# Tuning a nanobody against a YlxR domain-containing protein

A phenylalanine on one of its helices is the most distinctive residue of this site on a YlxR domain-containing protein, offering an aromatic ring amid charged and polar neighbours. Every structure and affinity change here was predicted by computer, and none was measured.

Target sequence: MRRETGAQGIWSNMEPVRTCVGCRARATRSSLLRVVAKEVIPEDGVPEGRALVVDESATLPGRGAWLHPSRECFHTAVTRRAFGRALRVEGVLDTTTLENRLNGTVNP

Starting nanobody: QVQLVESGGGSVQAGGSLRLSCAASGQTSNLKTFGWFRQAPGKEREGVAALSSFFEATYYADSVKGRFTVSLDNAKNTVYLQMNSLKPEDTALYYCAAVRGSVDDPLDAEYYRYWGQGTQVTVSA

This is the structural model for those sequences.
Amino acid sequence: MRRETGAQGIWSNMEPVRTCVGCRARATRSSLLRVVAKEVIPEDGVPEGRALVVDESATLPGRGAWLHPSRECFHTAVTRRAFGRALRVEGVLDTTTLENRLNGTVNP
Amino acid sequence: QVQLVESGGGSVQAGGSLRLSCAASGQTSNLKTFGWFRQAPGKEREGVAALSSFFEATYYADSVKGRFTVSLDNAKNTVYLQMNSLKPEDTALYYCAAVRGSVDDPLDAEYYRYWGQGTQVTVSA
Repeated sequence: MRRETGAQGIWSNMEPVRTCVGCRARATRSSLLRVVAKEVIPEDGVPEGRALVVDESATLPGRGAWLHPSRECFHTAVTRRAFGRALRVEGVLDTTTLENRLNGTVNP
Repeated sequence: QVQLVESGGGSVQAGGSLRLSCAASGQTSNLKTFGWFRQAPGKEREGVAALSSFFEATYYADSVKGRFTVSLDNAKNTVYLQMNSLKPEDTALYYCAAVRGSVDDPLDAEYYRYWGQGTQVTVSA
């Protein structure tokens, strides 16, 4: 049984909410980055590990993690190993692409 | 590939100072975490000092806090370890290490992919 509360017009216009893996706060999906793990395969075709990549349009298949685009939330997620748990991947994750994306974002 | 070459080791009396250098060459643009490790004969390798350039933070083992300083010269791709007030128990082979991006424990050797060959530091009583 589903229950609705509040004004229906407001509910029909609300954006989906997700939890930031860094600070654990809920926020609108548009305010968060979707991050996925991708296998790193050099030109010789032998996998070398996995990297975090930003899914800017939130369309890439697979398990994703959501993160505020801030150095603070990224730091918290790294130190708590939150990416590995949220993405269900083992081992060291190359954070370089995500770091470069965060450096391109001016902190408010 | 990445090459790391340490220099600056040597022999010094207790209380003295040394500065170790670690020059990085090759594909270095995404190396963001650097560490200094040491291994004395018969002991396991241990983290000494590390630096995260993304977080702009340094990390030190308790045994060296206040005596050692890690720093990075981005223009030269060179990491330094300034070691002051040296003690005989600081005697070890010192290694420079690096890895792409950021890690949750910069003093844990298992996170590092690239390693130098080591430079010997000997501190006499």

Numbering runs sequentially along each chain, without an antibody scheme. Substitutions were always in the nanobody, and each candidate was built on and compared with the current lead, initially the starting design.

## Candidate 1

In p.Lys32His/p.Phe55Arg/p.Arg100His, CDR1's Lys32 had grazed target Glu99, CDR2's Phe55 had rested against target Phe74 and His75, and CDR3's Arg100 had formed a salt bridge with target Asp94. The combination was expected to reduce affinity. No reliable binding mode emerged. Lost aromatic packing or lost charge pairing could each have contributed.

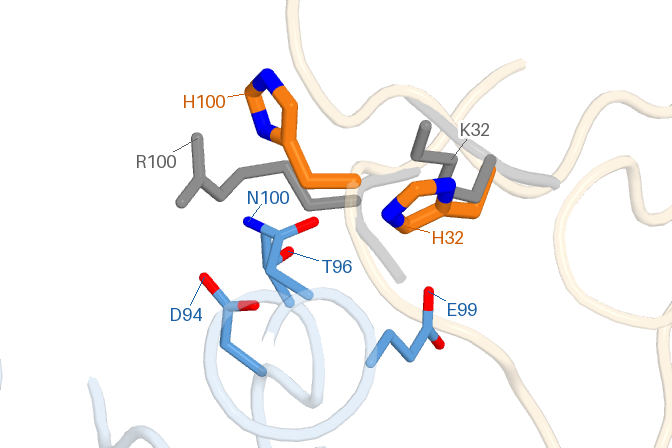
p.Arg100His and p.Lys32His are overlaid on the earlier pose near target Asp94 and Glu99, with old side chains gray, new ones orange and target residues blue. Throughout, dashed lines are the polar contacts of just the one model drawn; the text goes by what most predictions agree on, which may be fewer bonds.

## Candidate 2

The substitution p.Val103Ser changed a CDR3 residue that had only brushed target Val78. Reduced affinity was predicted, and the complex became uncertain. So light a contact hardly explains this, though valine may have helped shape the loop.

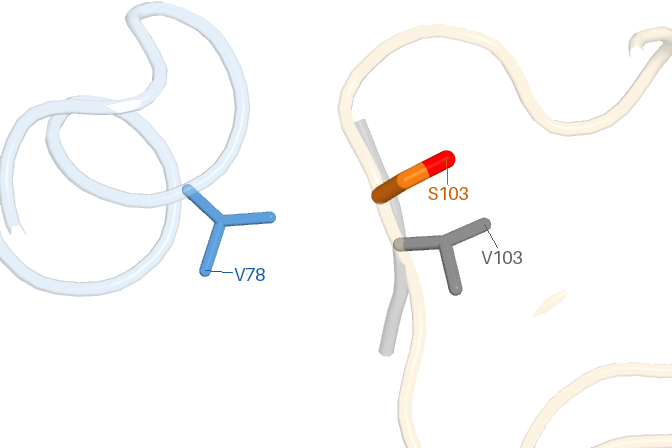
p.Val103Ser is overlaid on the earlier pose beside target Val78.

## Candidate 3

Next came p.Phe54Asp/p.Ser102Arg/p.Val103Phe. Phe54, in CDR2, had lain against target Arg71, Phe74, Glu99, Leu102 and Asn103, with a backbone hydrogen bond to Arg71. Ser102, in CDR3, had touched target Phe74 and hydrogen-bonded to Thr95 and Glu99, while Val103 had skimmed Val78.

Together they were expected to reduce affinity, and no dependable pose was found. Aspartate may have been repelled by Glu99, or the larger residues may have crowded the helices.

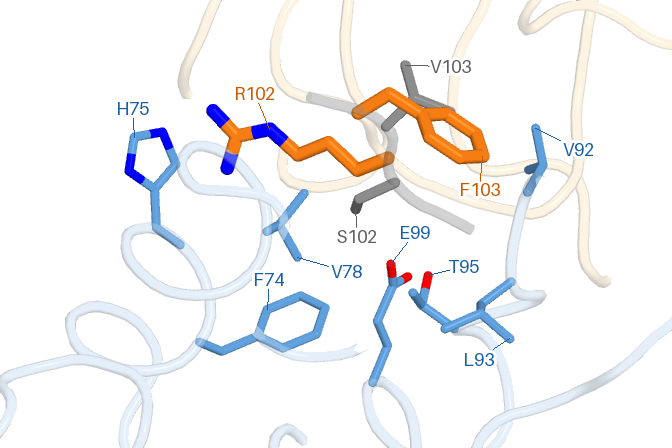
p.Ser102Arg and p.Val103Phe are overlaid on the earlier pose near target Phe74, Val78 and Glu99.

## Candidate 4

With p.Phe54Tyr/p.Phe55Trp/p.Tyr111Gly, both rings facing target Phe74 changed, as did CDR3's Tyr111, which had hydrogen-bonded to target Arg81 and leaned on Val92. The expected result was reduced affinity, with the nanobody's placement unresolved. Perhaps the bigger rings did not fit, or glycine left Val92 uncovered.

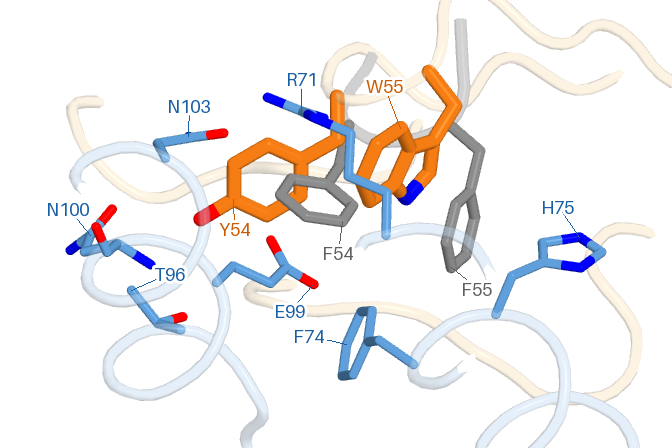
p.Phe54Tyr and p.Phe55Trp are overlaid on the earlier pose near target Arg71, Phe74 and His75.

## Candidate 5

On its own, p.Arg100Ala replaced the arginine paired with target Asp94. This was expected to reduce affinity. The model no longer settled on a complex, suggesting that the salt bridge, which alanine cannot form, helped anchor CDR3.

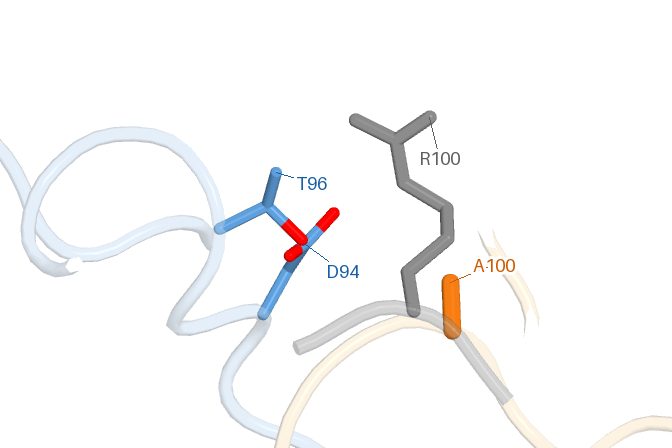
p.Arg100Ala is shown with target Asp94 and Thr96.

## Candidate 6

The substitution p.Tyr111Leu exchanged the ring that had reached target Arg81 and Val92 for a branched aliphatic side chain. It was expected to enhance affinity and became the current lead.

Leu111 lost the hydrogen bond and met Val92 only lightly. Elsewhere, the nanobody's Arg100 gained contact with target Val46, and its Tyr114 hydrogen-bonded to the backbone of target Gly45. The smaller residue may have let CDR3 settle differently.

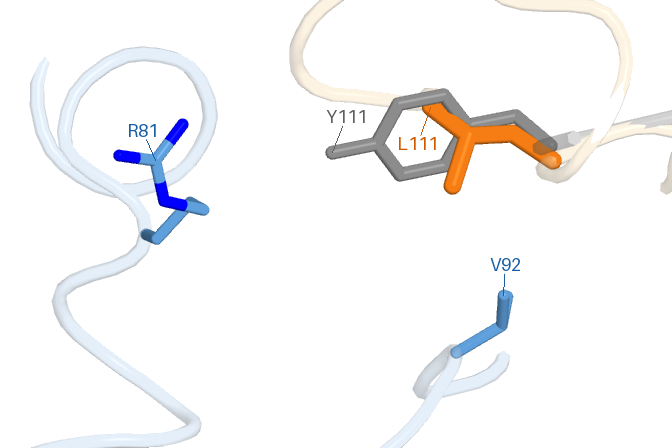
p.Tyr111Leu is shown with target Arg81 and Val92.

## Candidate 7

In CDR2, p.Tyr59Glu replaced a ring at the fringe of target His75. A large reduction in affinity was expected, and no trustworthy pose remained. That marginal contact does not account for the effect; the tyrosine may have supported its own loop.

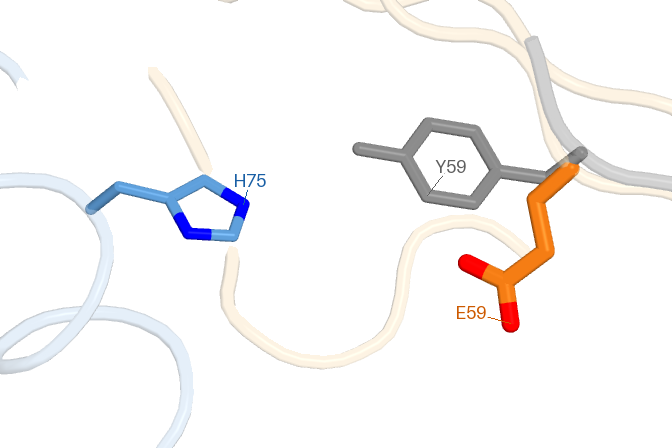
p.Tyr59Glu is shown with target His75.

## Candidate 8

Before p.Asn30Glu/p.Tyr59Gly/p.Gly101Ala, CDR1's Asn30 had rested on target Thr96, Tyr59 had grazed His75, and CDR3's Gly101 had passed close to Thr95, Thr96 and Glu99. The set was expected to reduce affinity sharply. Without a credible complex, the cause stayed open among added negative charge, a missing ring and lost glycine flexibility.

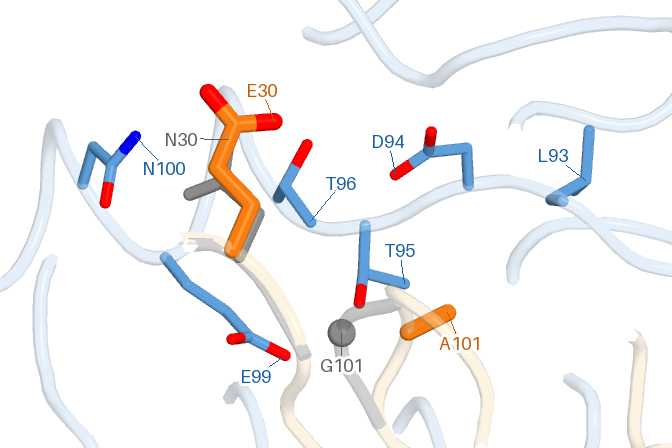
p.Asn30Glu and p.Gly101Ala are overlaid on the earlier pose near target Thr95, Thr96 and Glu99.

## Candidate 9

The single substitution p.Gly101Asp put a side chain where glycine had skimmed target Thr95, Thr96 and Glu99. Predicted affinity was greatly reduced, and the binding mode was uncertain. There was probably little room here, and a carboxylate would also have faced an already acidic patch.

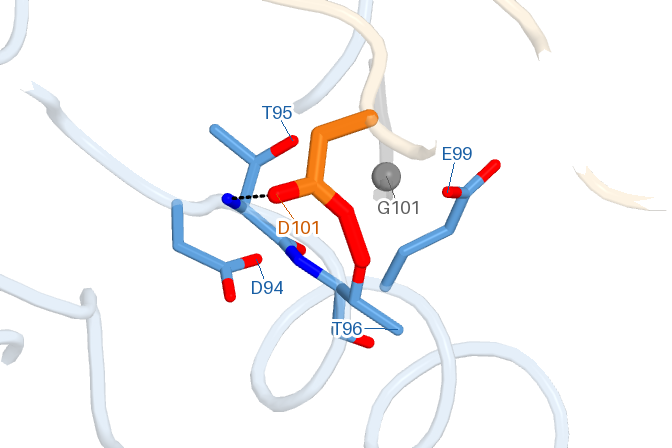
p.Gly101Asp is shown with target Asp94, Thr95, Thr96 and Glu99.

## Candidate 10

At the end of CDR3, p.Tyr114Phe altered a residue that had hydrogen-bonded to the backbone of target Gly45 and Val46. It was expected to reduce affinity substantially, with no firm pose. Phenylalanine keeps the ring but lacks the hydroxyl, so those bonds probably mattered in this lead.

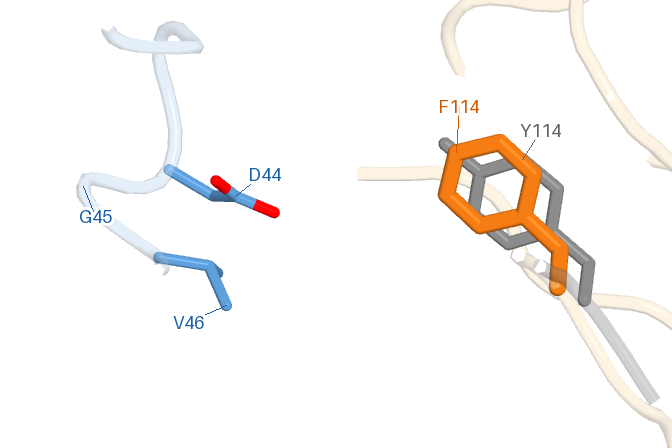
p.Tyr114Phe is shown with target Asp44, Gly45 and Val46.

## Candidate 11

In p.Asp104Pro, the outgoing CDR3 aspartate had touched target Val78 and Thr79 and formed a salt bridge with Arg81. The change was expected to enhance affinity greatly, and it joined Leu111 in the current lead.

Pro104 lay against Val78 and Arg81, without the salt bridge or the Thr79 contact. The nanobody's Arg100, Arg113 and Tyr114 also lost contacts with target Val46, Pro47 and Gly45, respectively. Proline may have more than compensated by stiffening the loop and giving Val78 a nonpolar neighbour.

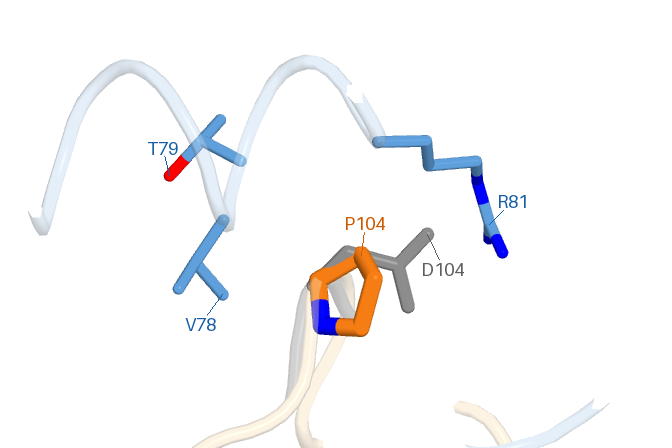
p.Asp104Pro is shown with target Val78, Thr79 and Arg81.

## Candidate 12

Within CDR3, p.Ser102Asn/p.Pro104Phe/p.Leu111Pro replaced the serine bonded to target Thr95 and Glu99, the proline against Val78 and Arg81, and the leucine now seated on Val92. A steep reduction in affinity was expected, and the complex could not be modelled reliably. Removing one proline and adding another could have reshaped the loop, although asparagine might also have disturbed the hydrogen bonds.

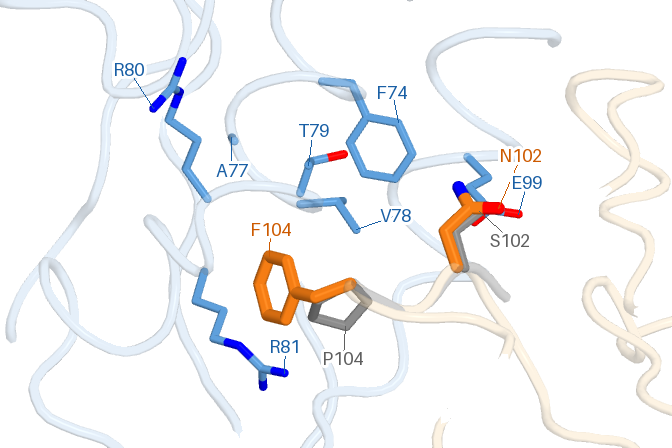
p.Ser102Asn and p.Pro104Phe are overlaid on the earlier pose near target Val78, Arg81 and Glu99.

## Candidate 13

For p.Phe54Lys/p.Phe55Asn/p.Ser102Val, all the outgoing residues had touched target Phe74, with Phe55 also reaching His75 and Val78. The candidate was expected to reduce affinity severely. Its placement was doubtful, plausibly because the aromatic cluster and the serine hydroxyl disappeared together.

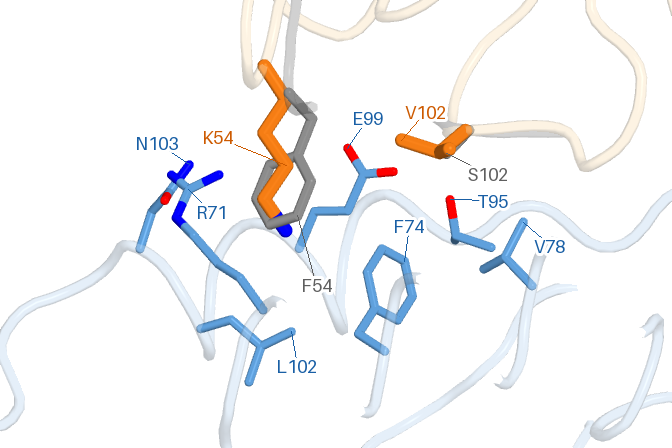
p.Phe54Lys and p.Ser102Val are overlaid on the earlier pose near target Arg71, Phe74 and Glu99.

## Candidate 14

The combination p.Phe54Leu/p.Gly101Ala/p.Leu111Arg changed the ring beside target Arg71 and Phe74, the glycine near Thr95, and the leucine on Val92. Much reduced affinity was predicted, without a convincing pose. Alanine may have crowded position 101, as suspected for aspartate, but the other substitutions could equally have been responsible.

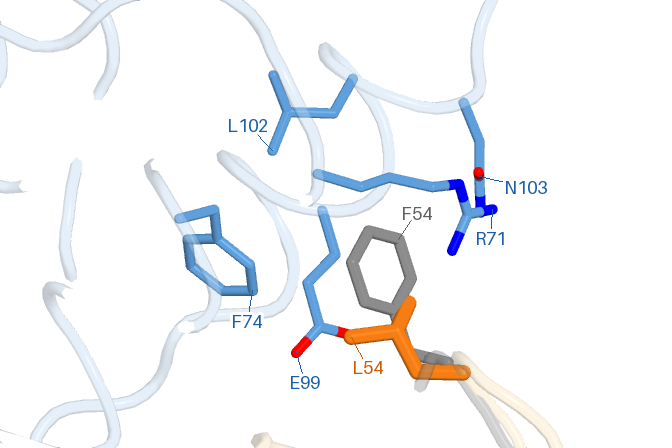
p.Phe54Leu is overlaid on the earlier pose near target Arg71, Phe74 and Leu102.

## Candidate 15

In CDR1, p.Asn30Gln lengthened the amide resting on target Thr96. Affinity was expected to stay about the same, so the current lead stood. Gln30 kept that contact, and its extra methylene apparently added little.

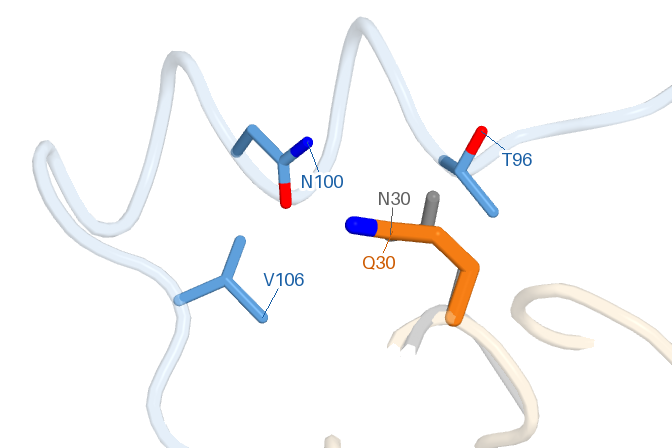
p.Asn30Gln is shown with target Thr96 and Asn100.

## Candidate 16

In p.Asn30Gln/p.Lys32Arg/p.Arg113Lys, Asn30 had touched target Thr96 and Lys32 had grazed Glu99. CDR3's Arg113, paired with target Glu48 in the starting design, no longer had a stable partner. The trio was expected to enhance affinity and became the current lead.

Gln30 stayed on Thr96. Arg32 lay along target Thr96 and Glu99, formed a salt bridge with Glu99, and hydrogen-bonded to Asn100 and the Thr96 backbone, as its broad guanidinium group allows. Lys113 restored the salt bridge to Glu48. Since Gln30 alone had been neutral, the basic residues were the likelier contributors, though neither was tested separately.

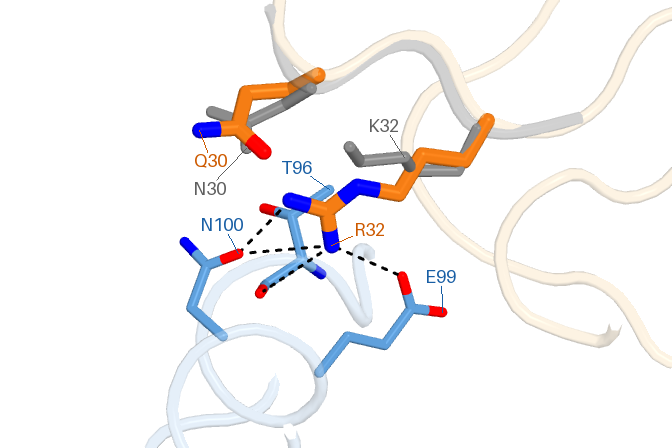
p.Lys32Arg and p.Asn30Gln are shown with target Thr96, Glu99 and Asn100.

## What the predictions favor

The best design was candidate 16, carrying p.Asn30Gln/p.Lys32Arg/p.Asp104Pro/p.Tyr111Leu/p.Arg113Lys. It had a confidently modelled interface and was expected to enhance affinity greatly over the start.

Final nanobody: QVQLVESGGGSVQAGGSLRLSCAASGQTSQLRTFGWFRQAPGKEREGVAALSSFFEATYYADSVKGRFTVSLDNAKNTVYLQMNSLKPEDTALYYCAAVRGSVPDPLDAELYKYWGQGTQVTVSA

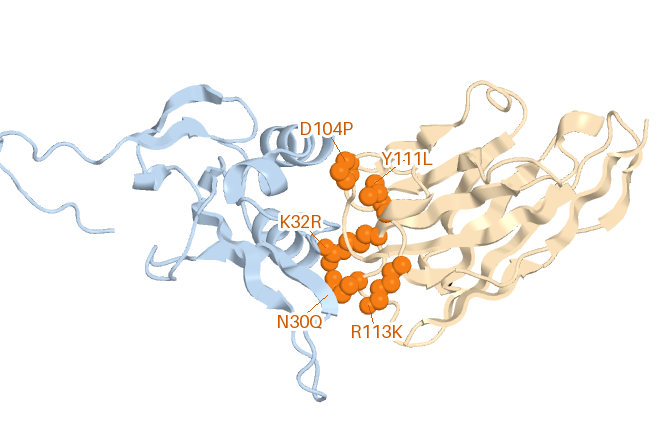
The final complex shows the target in pale blue and the nanobody in pale orange, with side chains that differ from the start as orange spheres.

The predictions favor basic side chains opposite the target's acids: Arg100 for Asp94, Arg32 for Glu99 and Lys113 for Glu48. They also favor nonpolar packing, with Phe54 and Phe55 around target Phe74, Pro104 against Val78 and Arg81, and Leu111 on Val92. Gly101 and Ser102 kept CDR3 compact beside target Thr95 and Glu99, while either amide served at position 30. The case for Phe54, Phe55 and Ser102 rests on their contacts and on combined substitutions only.

The changes to avoid, by these predictions, are losing Arg100, adding acids at 59 or 101, and putting serine at 103. Removing the Tyr114 hydroxyl was also costly in an earlier lead. Polar contacts to target Arg81, by contrast, appeared dispensable.